Designing a minibinder against a caspase b-like protein

Our target was caspase b-like isoform X2 from the smelt family, Osmeridae, and the sequence used may be just one domain of it.

Target sequence: MATFKLLKILEGLELKELKEFQWHLCQGADSFEAIPRGRMERLDRQDTVDLMVRKWPENAKAVTLEILRKMDQNGLAERLVVQSRA

The site centred on the target's first helix, including T3, F4, K5, L7, K8 and E11. Nearby lay M1, A2 and D44 in loops, and Q46, D47, D50 and Q83 in other helices. A 93-residue minibinder faced this surface mainly with its second and third helices.

Starting design: PSRFLERIIDRVIRADERELDRIFLRFKRELVRAGGPRAARRQAYSHFADILVAALEGSRAGMRRAAARMVRSARESGIEDNLEAALRAVFEN

The two are predicted to dock like this:
Amino acid sequence: MATFKLLKILEGLELKELKEFQWHLCQGADSFEAIPRGRMERLDRQDTVDLMVRKWPENAKAVTLEILRKMDQNGLAERLVVQSRA
Amino acid sequence: PSRFLERIIDRVIRADERELDRIFLRFKRELVRAGGPRAARRQAYSHFADILVAALEGSRAGMRRAAARMVRSARESGIEDNLEAALRAVFEN
């Protein structure tokens, strides 16, 4: 899992979009357990990436993709999927 | 364009994505250890991430541009020595 790629993706979100992304982390889904809201307060993009990678060492990319698609952030989702190395 | 930075670029451009992730996480840890204001360290993390993305793209020119931005940012923020210490800890150990 490439933590630095997640960081660049979250840097593509405006502040209001970051808050929406974090809201989805707090809601959870069938595919991932919700993060308690108290842990999300005042986190910046890097804190958010660190939390996700710590909680889901193997699945942080998949969780990020799911949330980005729910937010209609398909350009950022595609960037995260694209591999630049053969 | 220091010789040290070119050695870093040479090492990093050969790494696969998993090794790059380990390098990134170690860089963050070493920069915390080296010190400096949190805001300045976070700017360095963002620039270092740009270097690694450029490496995945196979772009040495992209890596050099991102490295120059990282050094400039560190100088402007007063953490150039902390950055150098962190980079040496990652790449010379």

Every structure and outcome here was computed, and none was checked by experiment. Each variant was made from the current lead, the best design up to that point, and compared with it. All swaps were in the binder.

1. We began with E57→K in helix 3, which was predicted to be neutral. The glutamate had only grazed target S84, and the lysine found no lasting partner, so charge seemed to matter little at this edge. The starting design remained the current lead.

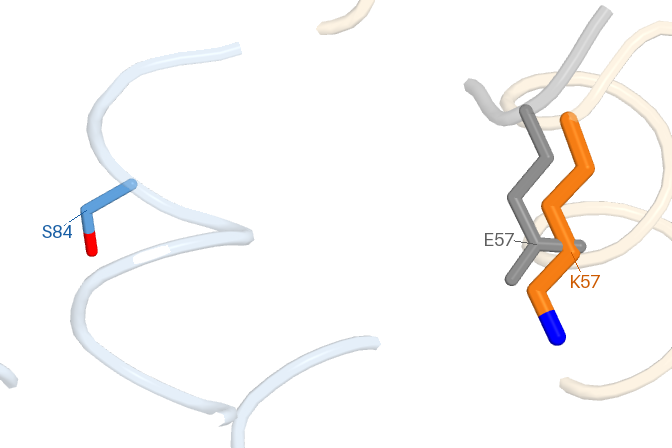
E57→K beside target S84, with the old side chain gray, the new one orange and target residues blue. Each close-up shows one of several predicted models, with close polar atoms joined by dashes; the description keeps to bonds found in a majority of the models.

2. A49→D, also in helix 3, was predicted to be severely damaging. The alanine had rested against target F4 and K8, whereas the aspartate variant could not be placed with confidence. A larger, charged group was probably hard to accommodate beside that aromatic ring.

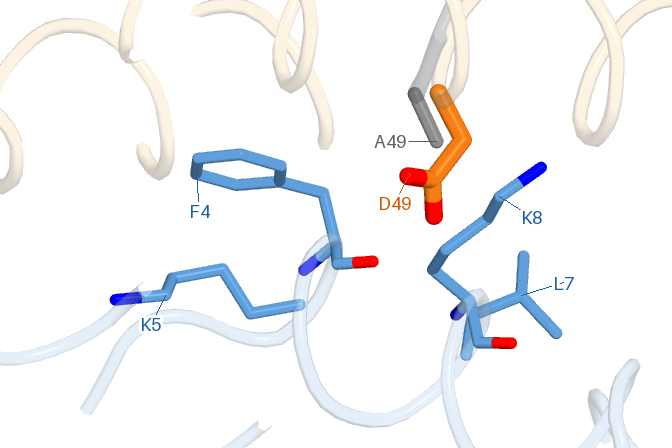
A49→D with target F4, K5, L7 and K8.

3. With F24→N in helix 2, predicted affinity decreased. The phenylalanine had packed against target T3 and F4. Asparagine still touched F4 and hydrogen-bonded to T3, but binder L25 lost its contact with T3. One polar bond apparently could not replace the ring's nonpolar surface.

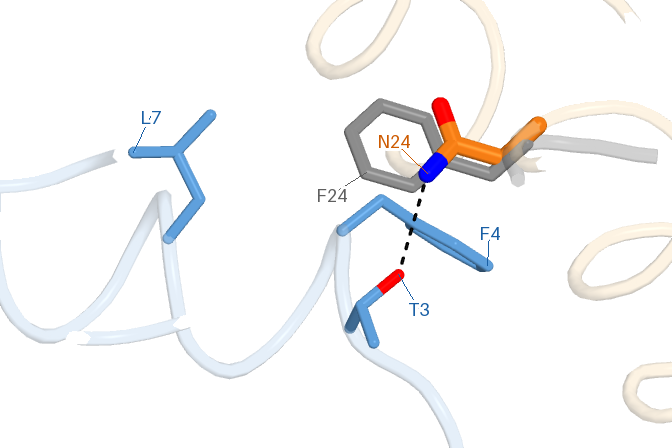
F24→N with target T3, F4 and L7.

4. L25→N + Y45→L, in helices 2 and 3, was predicted to be tolerated. Position 25 slipped to a glancing contact with target T3, while leucine lay against target Q46 as tyrosine had. Binder A49 lost touch with target F4, and binder D50 came near the like-charged target E11. Opposing effects could have cancelled, and neither swap was kept.

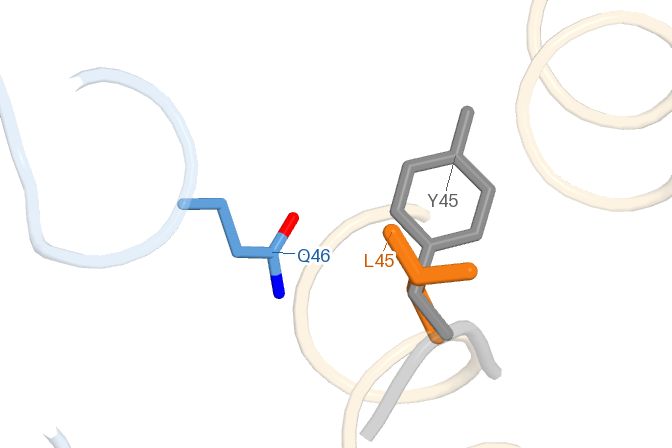
Y45→L beside target Q46.

5. E17→Y in helix 2 was predicted to be deleterious. The glutamate had touched target A2 and formed a salt bridge with target K5. Tyrosine lay against target Q83 and S84 instead, which evidently did not make up for the lost charge pair.

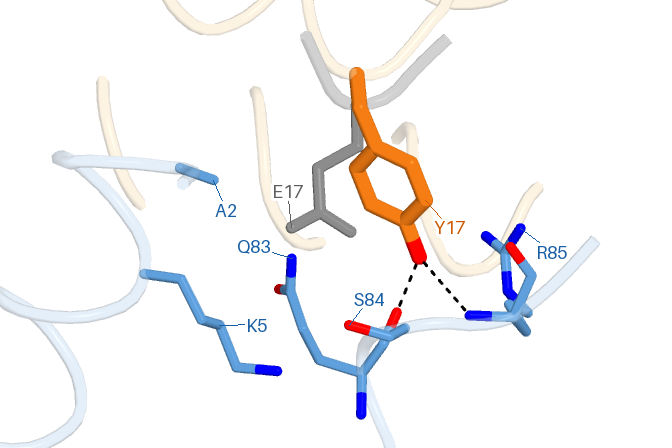
E17→Y with target A2, K5, Q83, S84 and R85.

6. With V53→M in helix 3, predicted affinity increased. Valine had reached only target F4, but the longer, flexible methionine also reached K5, K8 and Q83, plausibly covering the lysines' nonpolar stems. Binder R38 gained a salt bridge with target D44, although binder A49 eased away from F4. This variant became the current lead.

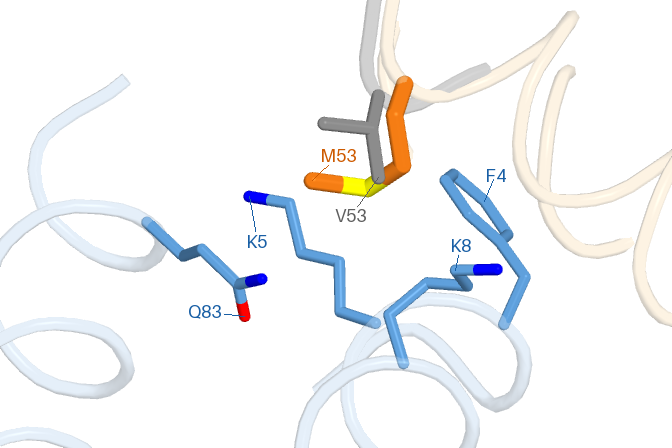
V53→M with target F4, K5, K8 and Q83.

7. Y45→M in helix 3 was predicted to be beneficial and was carried forward. Both side chains packed against target Q46, so the contacts alone did not explain the gain. A slimmer, more flexible chain may simply have fitted better.

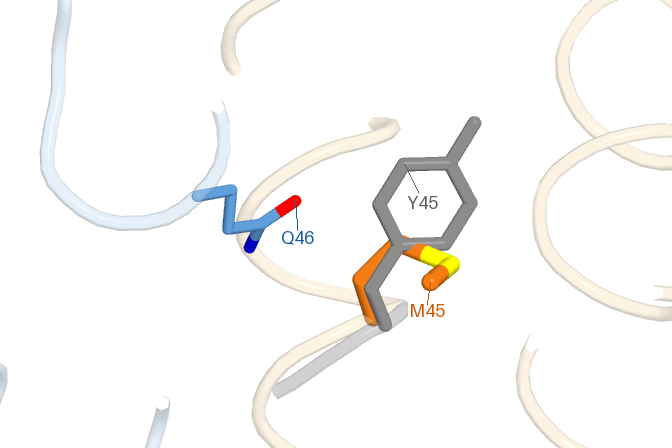
Y45→M beside target Q46.

8. For E17→K + L20→I, both in helix 2, predicted affinity decreased sharply. The glutamate had hydrogen-bonded to the backbone of target A2 and paired with target K5. Lysine put a positive charge near K5 and bonded to the backbone of target A86. Isoleucine kept leucine's contact with target F4. Repulsion was a likely contributor, but this variant could not separate the swaps.

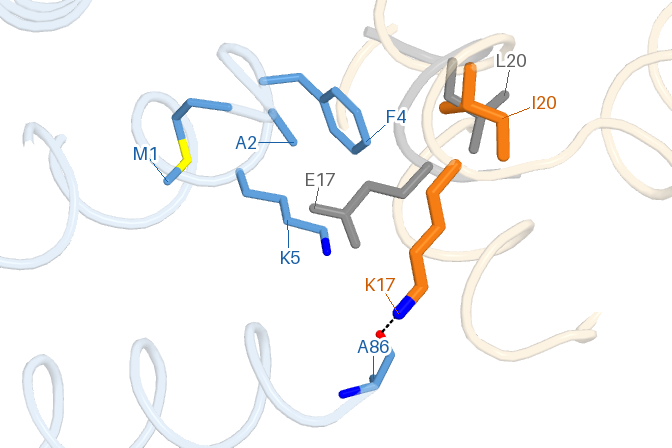
E17→K + L20→I with target M1, A2, F4, K5 and A86.

9. E17→W + R42→M, spanning helices 2 and 3, was predicted to be highly deleterious. Tryptophan lay against target M1, A2 and A86, without the salt bridge to K5. Methionine retained arginine's packing and backbone bond with target Q46, but lost another hydrogen bond to it and the salt bridges to target D44 and D47. Both losses of charge pairing probably counted, in unknown shares.

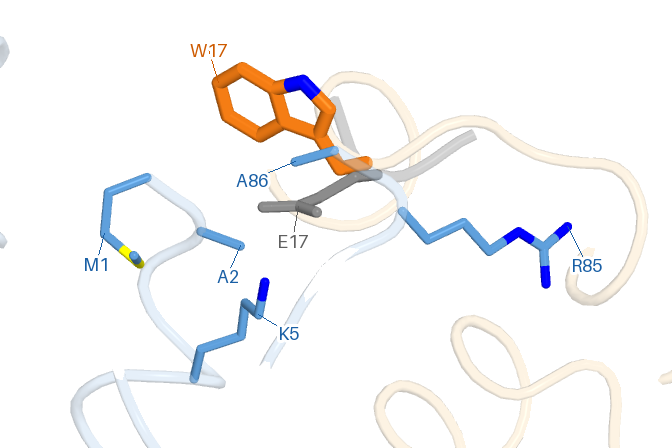
E17→W with target M1, A2, K5, R85 and A86.

10. E17→K on its own was predicted to be damaging. Repulsion again replaced attraction at target K5, and hydrogen bonds to the backbones of target S84 and A86 did not appear to compensate. The drop was smaller than in variant 8, suggesting that L20→I had added a cost there.

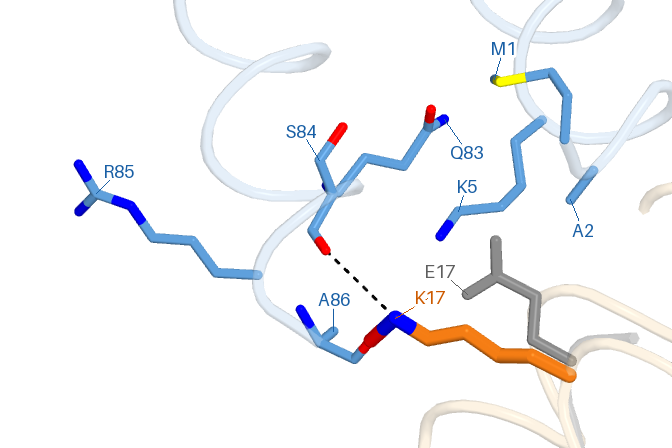
E17→K with target M1, A2, K5, Q83, S84, R85 and A86.

11. F24→Y + K28→Q in helix 2 was predicted to be advantageous, and both swaps joined the current lead. Tyrosine preserved the ring's packing on target T3 and F4, while glutamine replaced a salt bridge to target D50 with a hydrogen bond. Those contacts offered no obvious reason for the gain, and neither swap could be credited alone.

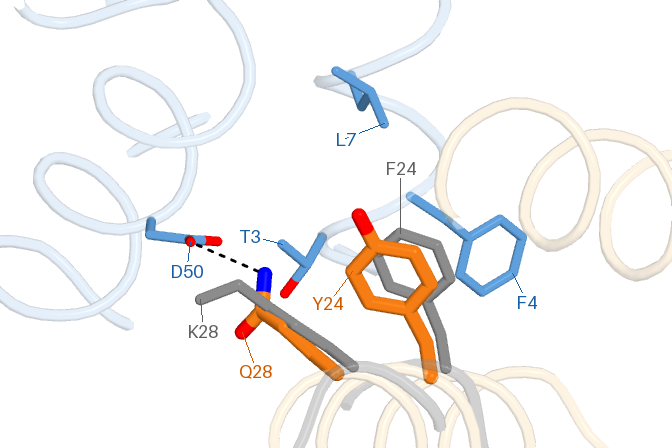
F24→Y + K28→Q with target T3, F4, L7 and D50.

12. L20→F + A49→F, in helices 2 and 3, brought a large decrease in predicted affinity. The leucine had packed on target F4, and the alanine had just brushed F4, L7 and K8. With two rings added, no reliable binding arrangement emerged. Crowding around F4 was plausible, from either swap or both.

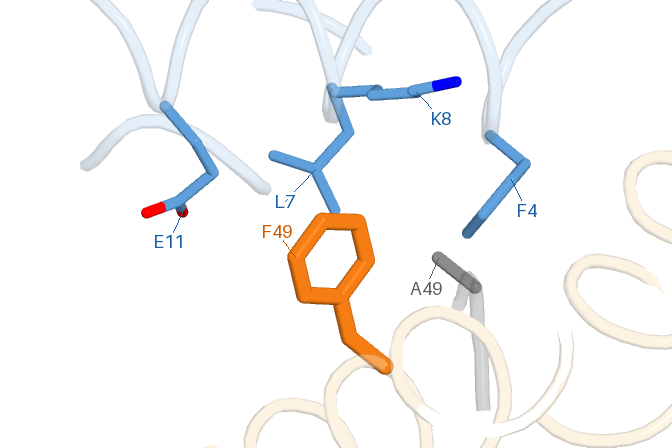
A49→F with target F4, L7, K8 and E11.

13. A49→V was predicted to be strongly deleterious. Valine packed more fully than alanine on target F4 and K8, and binder Y24 gained target L7. However, binder M53 lost target K5 and K8, and binder R42 lost its backbone bond to target Q46. Even this modest extra bulk seemed to wedge helix 3 out of place.

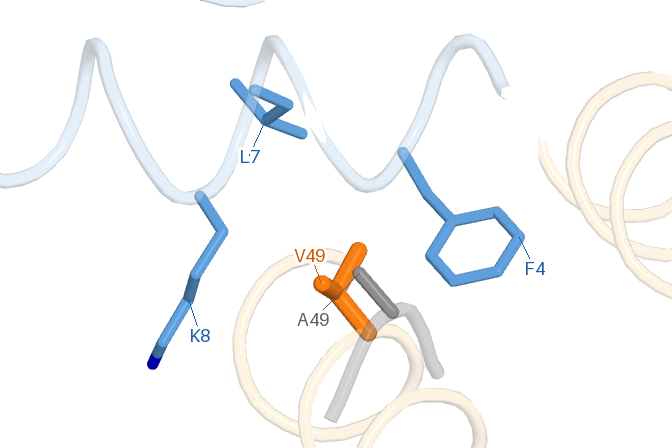
A49→V with target F4, L7 and K8.

14. With L52→I in helix 3, predicted affinity decreased. Both isomers touched target F4, but binder L56 lost its contact with target K5. Branching closer to the backbone may have disturbed the local packing.

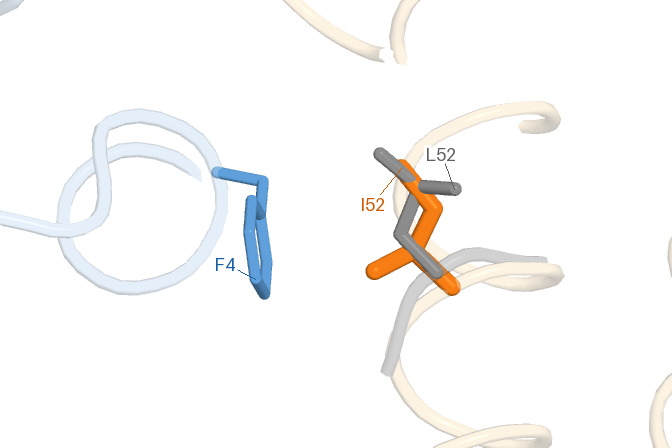
L52→I beside target F4.

15. Y24→W in helix 2 was predicted to be very damaging. Tryptophan kept tyrosine's contacts with target T3 and F4 and added L7, so lost contacts were not the explanation. The double ring may have been too large to sit comfortably.

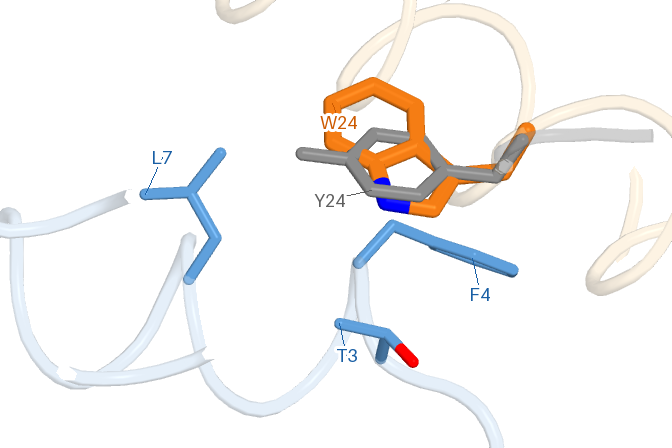
Y24→W with target T3, F4 and L7.

16. R42→K + M45→L in helix 3 was predicted to be neutral and was not adopted. Lysine gave up one hydrogen bond to target Q46 but kept the salt bridges to target D44 and D47, suggesting that positive charge was the main requirement. Leucine packed on Q46, which methionine by then only skimmed.

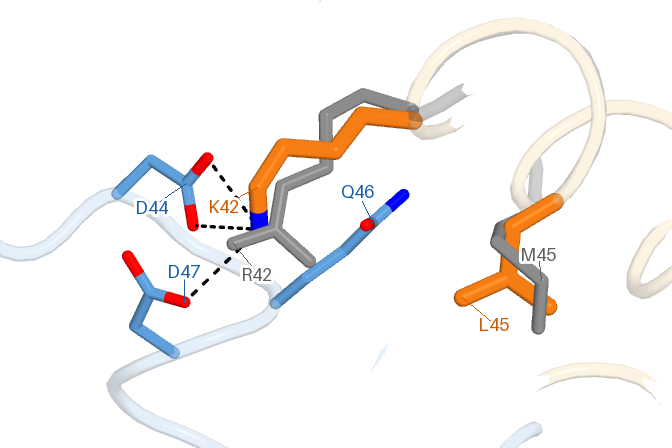
R42→K + M45→L with target D44, Q46 and D47.

17. M45→F was predicted to be deleterious. The ring made fuller contact with target Q46 than methionine had, but binder Q28 lost its hydrogen bond to target D50. Taken with variant 7, this suggested that aromatic rings suited position 45 less well.

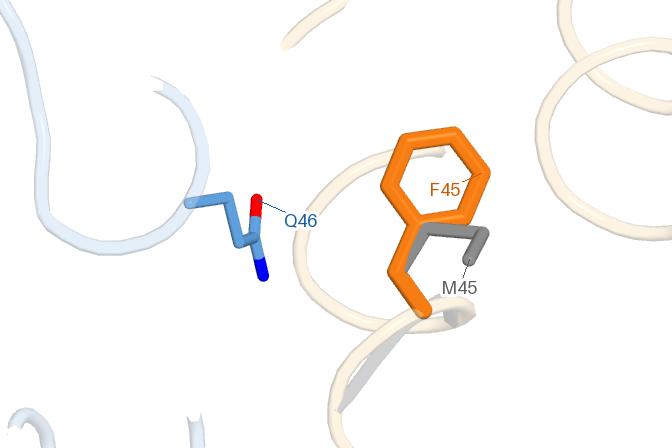
M45→F beside target Q46.

18. With R42→S in helix 3, predicted affinity decreased. Of the arginine's contacts, only the backbone bond to target Q46 survived. Short, uncharged serine could not pair with target D44 and D47, which probably accounted for the loss.

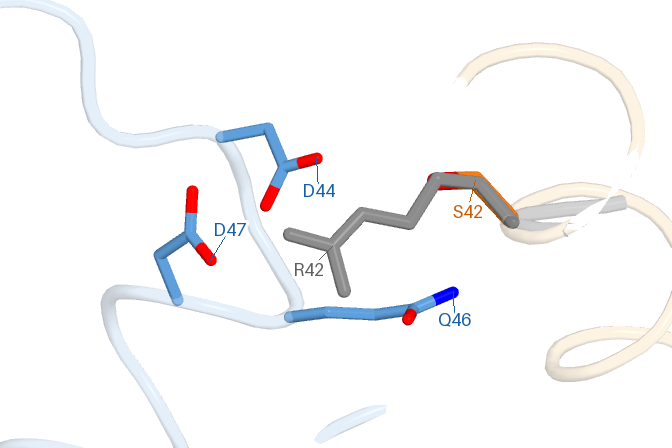
R42→S with target D44, Q46 and D47.

The best design overall was variant 11, carrying F24→Y + K28→Q + Y45→M + V53→M. Its interface was modelled with confidence, and its predicted affinity was far higher than at the start.

Final design: PSRFLERIIDRVIRADERELDRIYLRFQRELVRAGGPRAARRQAMSHFADILMAALEGSRAGMRRAAARMVRSARESGIEDNLEAALRAVFEN

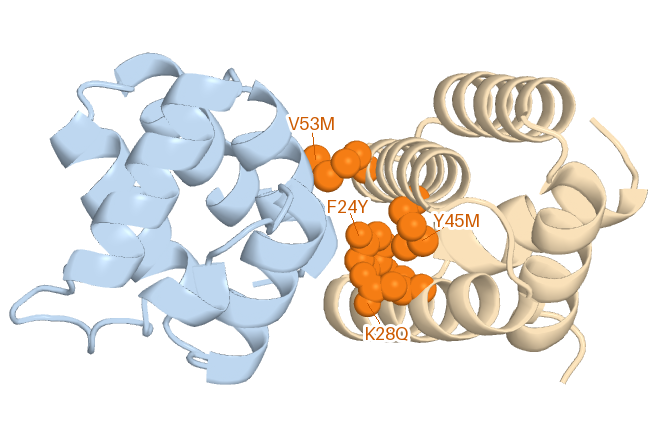
The final complex, with the target pale blue, the binder pale orange and side chains differing from the start as orange spheres.

So what did this target want? The predictions favored a close-fitting, largely nonpolar cluster around target F4, built from binder L20, Y24, L52, M53 and L56. That meant a single aromatic ring at 24, leucine over isoleucine at 52, a far-reaching methionine at 53 and a small alanine at neighboring 49. At binder position 45, by target Q46, they preferred a flexible, nonaromatic chain.

Around that core, they favored a negative charge at binder 17 for target K5 and a long, positive side chain at binder 42 for target D44 and D47. Glutamine at binder 28 served target D50, though it was tested only alongside Y24. Binder D21, R38, S46 and D50 supplied further polar contacts but were never varied. The predictions argued against removing the charges at 17 and 42, enlarging 49 or placing tryptophan at 24: extra contact was no advantage when the fit appeared to suffer.